Nanobody substitutions against a thioredoxin domain-containing protein

The target is a thioredoxin domain-containing protein, or possibly one domain of it. The site spans parts of several helices, a pair of strands and nearby loops.

Target sequence: MSRIVELSAPQFARFVAKGSSVVLFSASWCKPCKEMKPVFVDLEAKLHALAVFGKIDIAVSPTIAQMYGIRTVPSLAVFHEGRLLKVFAGSKSVSALKKAIVTELEDAS

The binder is a 125-residue nanobody with three binding loops, CDR1 to CDR3. Both chains are numbered sequentially, without an antibody scheme.

Starting sequence: QVQLQESGGGLVQAGGSLRLSCAASGRTFYIMYMGWYRQAPGKEREFVATIIYGGTTYYADSVKGRFTISRDNAKNTVYLQMNSLKPEDTAVYYCAATTRSQVTDDLEDIEWEKWGQGTQVTVSS

All structures and changes in binding described here come from computation, and experiments might tell a different story. Each mutant is made from, and compared with, the working design, meaning the best so far.

R100P, in CDR3, makes predicted binding much weaker. The binder's Arg100 sits near the target's Arg83, so removing its positive charge might seem helpful, yet the mutant has no reliable placement on the target. Proline restricts the backbone and lacks an amide hydrogen, which may distort the loop.

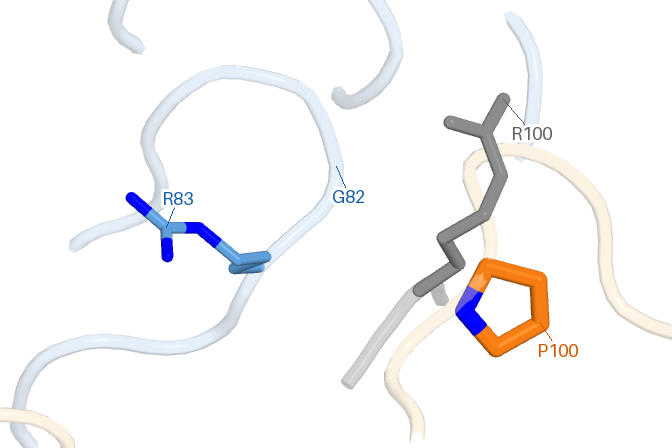
R100P near target Gly82 and Arg83, with the old side chain gray, the new one orange and target residues blue. Throughout, dashed lines are the polar contacts of just the one model drawn; some don't hold up in repeat predictions, and the text doesn't count them.

With R100D/E113W, predicted affinity is far lower. Aspartate could attract target Arg83, but tryptophan removes the salt bridge that binder Glu113 makes to that same arginine. No convincing complex emerges, and the two effects cannot be separated.

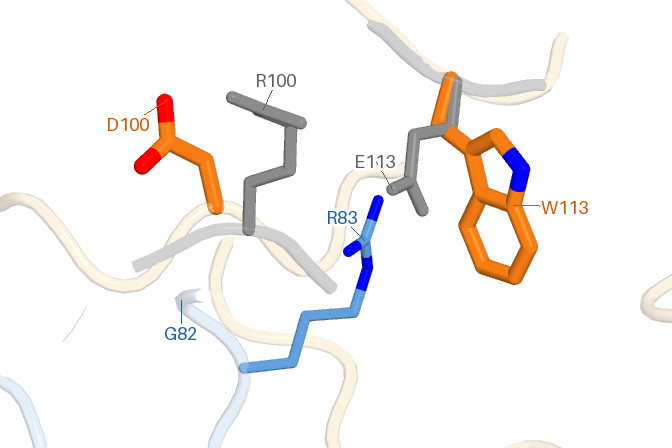
R100D/E113W laid onto the earlier design's pose, beside target Gly82 and Arg83.

G54S, in CDR2, gives much weaker predicted binding. The glycine backbone hydrogen-bonds to target Met67 and Arg71, whereas the mutant cannot be docked with confidence. This close approach may need a backbone shape that glycine adopts more easily, or leave no room for a side chain.

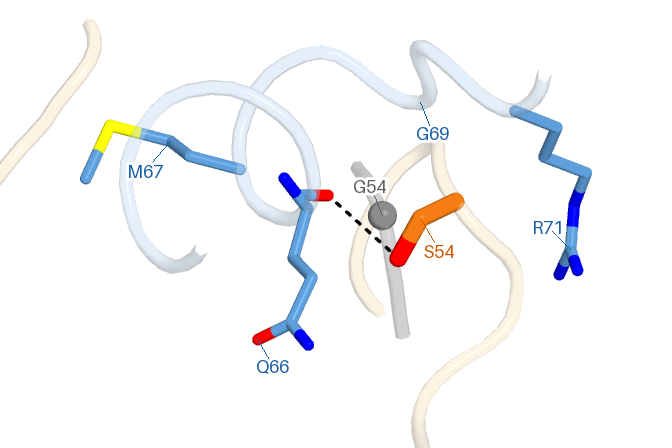
G54S with target Gln66, Met67, Gly69 and Arg71.

T28M/M32L, in CDR1, has higher predicted affinity and becomes the working design. Binder Thr28 only grazes target Leu85, while the longer methionine rests against Leu85, Asp107 and Ala108. Leucine at 32 keeps the old contacts with target Tyr68 and Leu84. Elsewhere, binder Tyr53 and Arg100 gain packing on target Gly69 and Arg83, respectively, although binder Gly54 loses its bond to Met67. Broader packing plausibly explains the gain, but neither substitution can be credited alone.

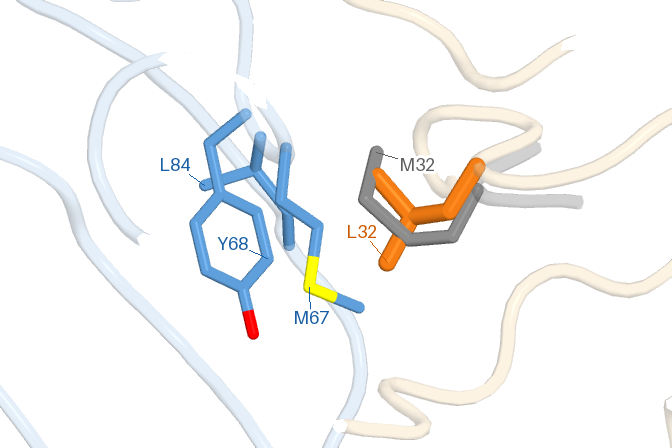
M32L with target Met67, Tyr68 and Leu84.

For L32V/T56H, predicted binding is far weaker. The shorter valine touches target Met67 and Tyr68 but no longer reaches Leu84. In CDR2, threonine's light touch on target Gln66 gives way to a histidine with no consistent partner. Binder Gly54 regains its bond to Met67, so the lost reach to the strand may matter more, though either substitution could be responsible.

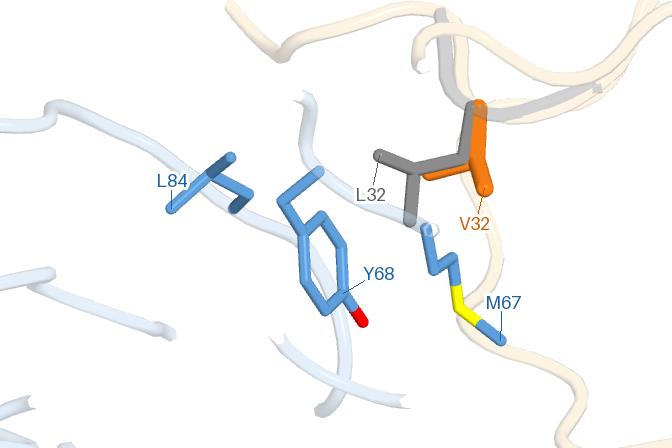
L32V with target Met67, Tyr68 and Leu84.

T99L, in CDR3, leaves predicted affinity much lower. The threonine both hydrogen-bonds to target Arg83 and lies against it. Leucine is bulkier and has no hydroxyl, which may be why the mutant finds no well-defined position.

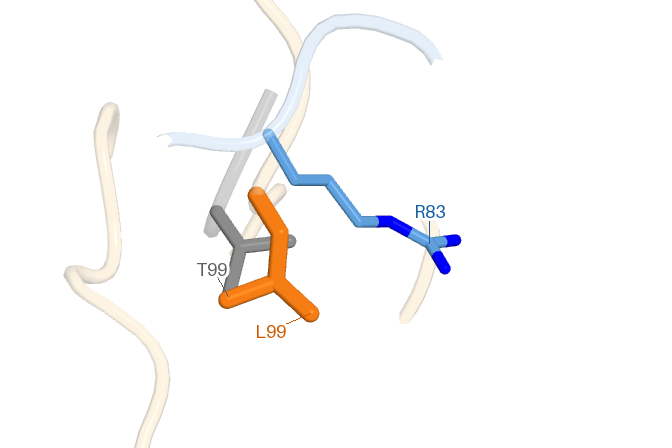
T99L beside target Arg83.

I52S, in CDR2, makes predicted binding stronger and is carried forward. Isoleucine simply leans on target Met67, while serine keeps that contact and adds a hydrogen bond to its backbone. Binder Gly54 also recovers its bond there, suggesting that a small polar residue lets the loop settle. The gain comes despite binder Met28 losing its packing on target Leu85 and Ala108, and binder Tyr53 on Tyr68.

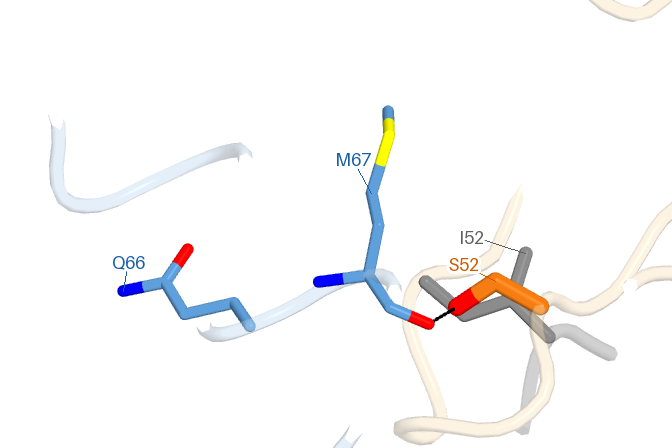
I52S with target Gln66 and Met67.

Next door, Y53R gives lower predicted affinity. The tyrosine only skims target Met67, Tyr68 and Gly69. Arginine bonds to the backbones of Met67 and Tyr68 and lies against Tyr68, which also gains a bond from binder Ser101. These added contacts do not explain the decline.

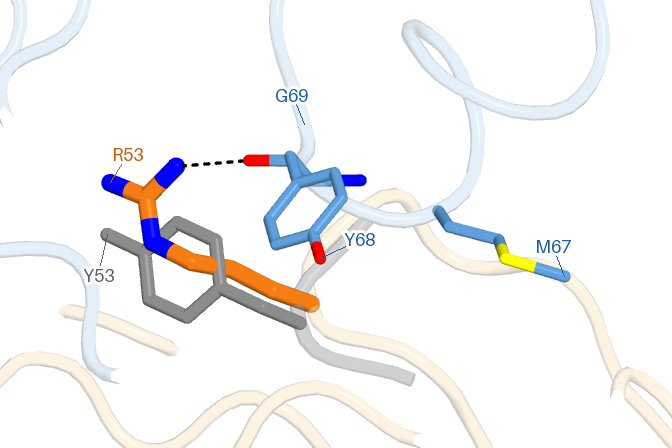
Y53R with target Met67, Tyr68 and Gly69.

V103Y, in CDR3, leaves predicted binding essentially unchanged and is not kept. Valine brushes target Ala13, and tyrosine covers both Ala13 and Arg14. More contact with this part of the helix apparently brings little net benefit.

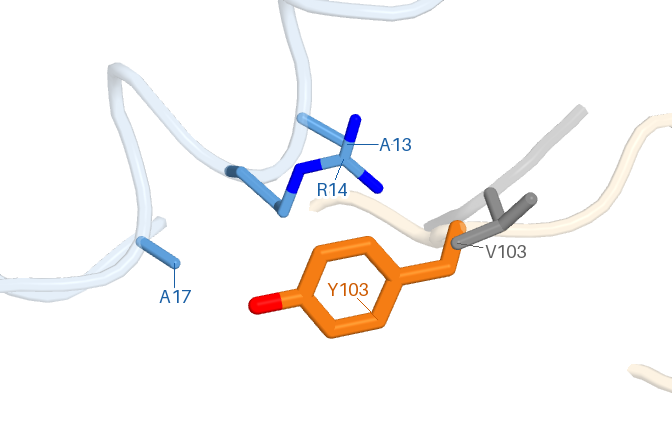
V103Y with target Ala13, Arg14 and Ala17.

With Y53H, predicted binding is weaker. Histidine replaces tyrosine's light contacts with a hydrogen bond to the backbone of target Tyr68. Binder Met28 and Ser101 gain contacts too, while binder Arg100 loses a bond it has by now formed to the backbone of target Glu81. That loss may contribute, but the cause is unclear.

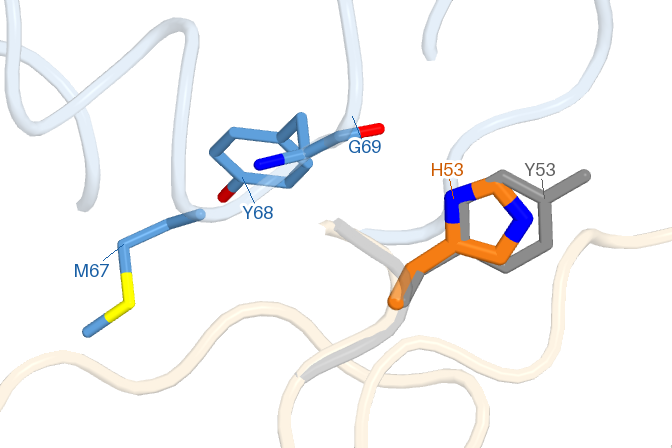
Y53H with target Met67, Tyr68 and Gly69.

Y33D/S52E has far lower predicted affinity. Binder Tyr33, in CDR1, lightly touches target Met67, and Ser52 bonds to it; the mutant yields no trustworthy complex. Two acidic groups may be costly to withdraw from water beside a nonpolar methionine, and may repel each other.

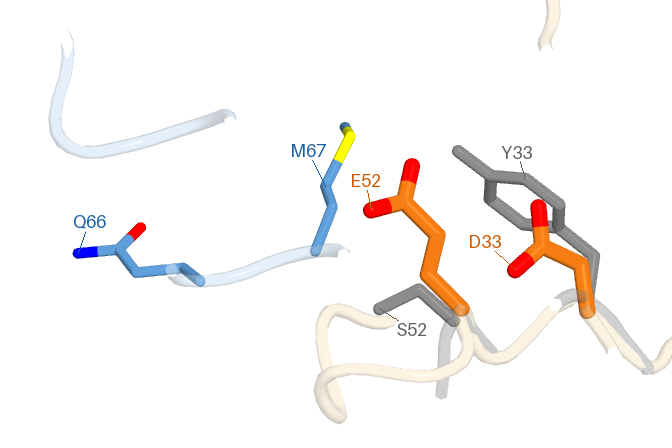
Y33D/S52E laid onto the earlier design's pose, near target Gln66 and Met67.

S52M results in weaker predicted binding. Methionine still contacts target Met67 but loses serine's hydrogen bond. New contacts from binder Met28 and Ser101 do not compensate, supporting the idea that position 52 suits a small hydroxyl-bearing side chain.

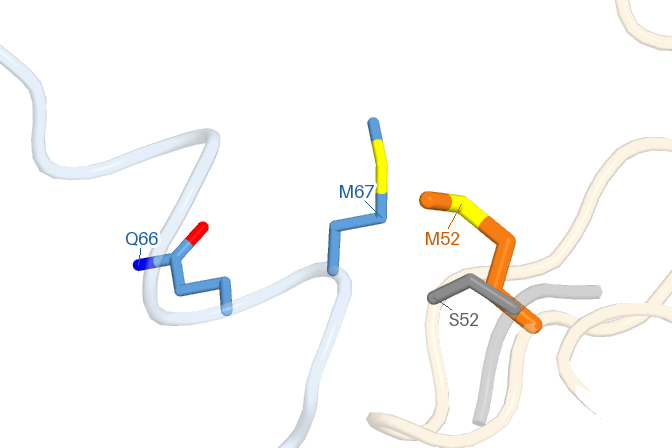
S52M with target Gln66 and Met67.

For L32W/T99Y, predicted affinity is much lower. Large rings replace the leucine lying against target Tyr68 and Leu84 and the threonine bonded to target Arg83. Crowding at either spot is plausible, but the modelled complex is too uncertain to show new contacts.

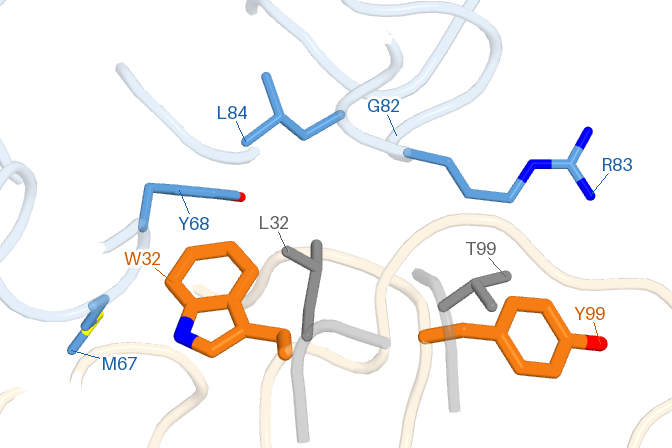
L32W/T99Y with target Met67, Tyr68, Gly82, Arg83 and Leu84.

Q102K, in CDR3, makes predicted binding far weaker. Glutamine and lysine both scarcely reach target Ala13, and binder Phe29 even gains contact with target His80. The contacts offer no explanation, although extra positive charge on a loop near target Arg83 could be unfavorable.

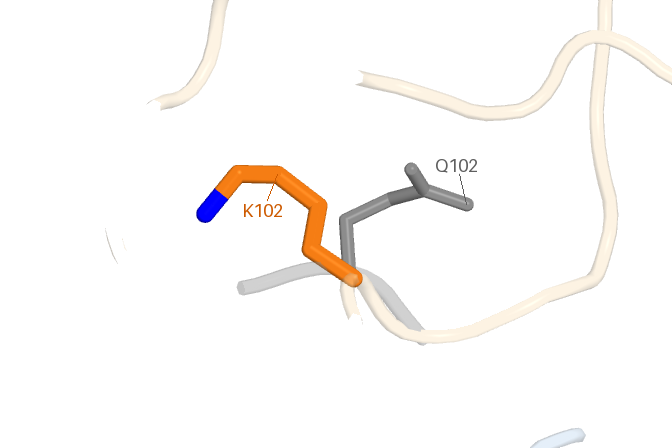
Q102K, with no target residue close enough to be drawn.

Y53M has about the same predicted affinity, so tyrosine stays. Methionine exchanges the faint contacts around target Tyr68 for packing on Leu84, while binder Thr99 loses packing on target Arg83. The gain and loss may cancel.

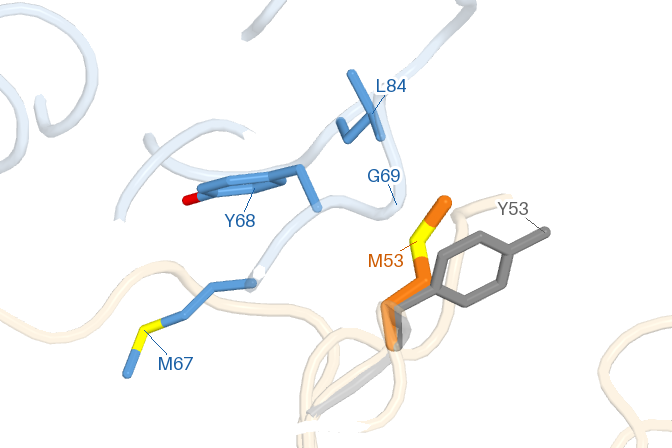
Y53M with target Met67, Tyr68, Gly69 and Leu84.

With Y33E/S52K, predicted binding is much weaker. Both old residues touch target Met67, and neither replacement holds a lasting contact. Binder Ser101 also trades a bond to target Gly82 for contacts with Tyr68. Even opposite charges fare poorly here, suggesting that mutual repulsion is not the only difficulty for charged pairs at these positions.

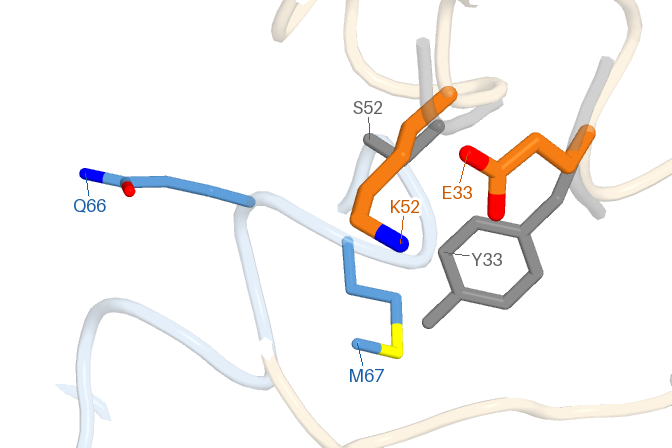
Y33E/S52K near target Gln66 and Met67.

S52E/R100Q gives lower predicted affinity. Glutamine preserves arginine's bond to target Glu81 and its packing on Arg83 while removing the like charge. Glutamate touches target Met67 but lacks serine's hydrogen bond, and binder Gly54 switches a bond from target Arg71 to Gln66. Given S52M, losing serine is a reasonable suspect, but the pair leaves glutamine's own effect unknown.

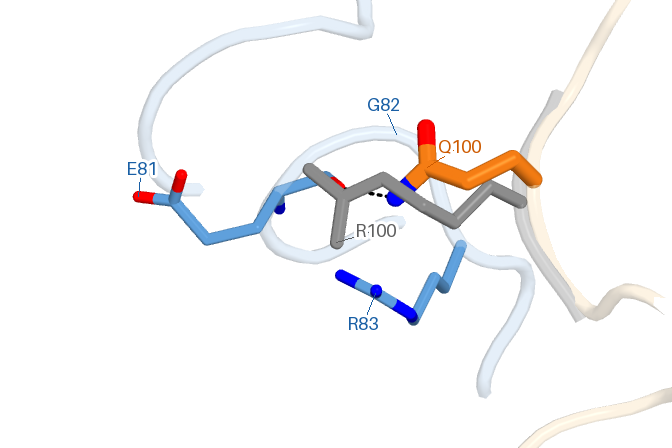
R100Q with target Glu81, Gly82 and Arg83.

S101V, in CDR3, makes predicted binding stronger and enters the working design. Serine forms two hydrogen bonds to target Gly82. Valine keeps the one between backbones and nestles among target Phe12, Ala13, Val16, Tyr68 and Phe79. Filling this hydrophobic pocket probably outweighs losing the hydroxyl. Binder Met28 also regains target Leu85 and Ala108, and binder Tyr33 settles against Met67.

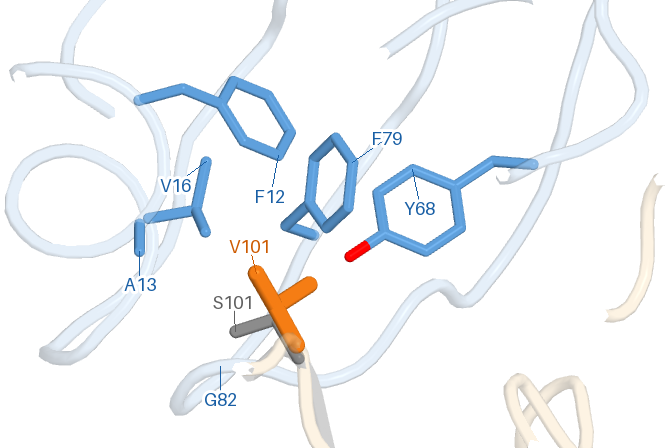
S101V with target Phe12, Ala13, Val16, Tyr68, Phe79 and Gly82.

The best design overall carries T28M/M32L/I52S/S101V. Its predicted binding is far stronger than that of the starting design, and its interface is modelled with confidence.

Final sequence: QVQLQESGGGLVQAGGSLRLSCAASGRMFYILYMGWYRQAPGKEREFVATISYGGTTYYADSVKGRFTISRDNAKNTVYLQMNSLKPEDTAVYYCAATTRVQVTDDLEDIEWEKWGQGTQVTVSS

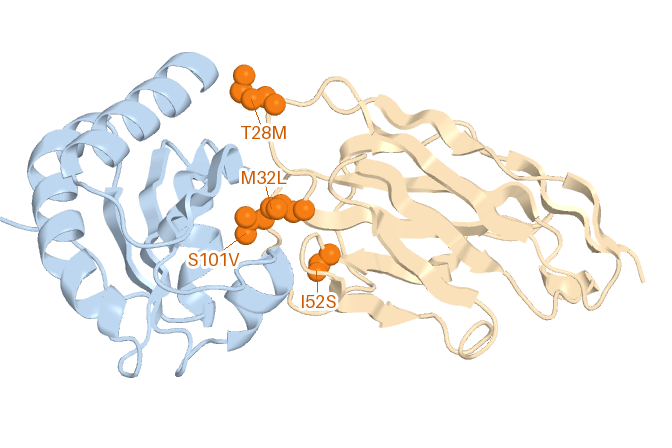
The whole final complex, with the target pale blue, the binder pale orange and side chains that differ from the start as orange spheres.

Against this target, the predictions favor nonpolar side chains of fitting size, supported by backbone hydrogen bonds. Binder Val101 fills the pocket by target Phe12 and Phe79. In CDR1, Met28 and Leu32, favored as a pair, join Phe29 and Tyr30 in covering the target strand around Leu84 and Leu85. Around target Met67, the preferred arrangement is an aromatic residue at binder position 33, a small hydrogen-bonding serine at 52 and glycine at 54. Target Arg83 is best met by the binder's Thr99 hydroxyl and Glu113 carboxylate, although the latter is changed only in a pair.

Binder position 53 tolerates methionine and 103 tolerates tyrosine, without predicted gain. The predictions disfavor charged pairs at 33 and 52, larger residues at 52 or 99, arginine or histidine at 53, proline at 100 and lysine at 102. Extra contacts alone do not ensure higher predicted affinity; each side chain has to suit the space and chemistry that the target offers.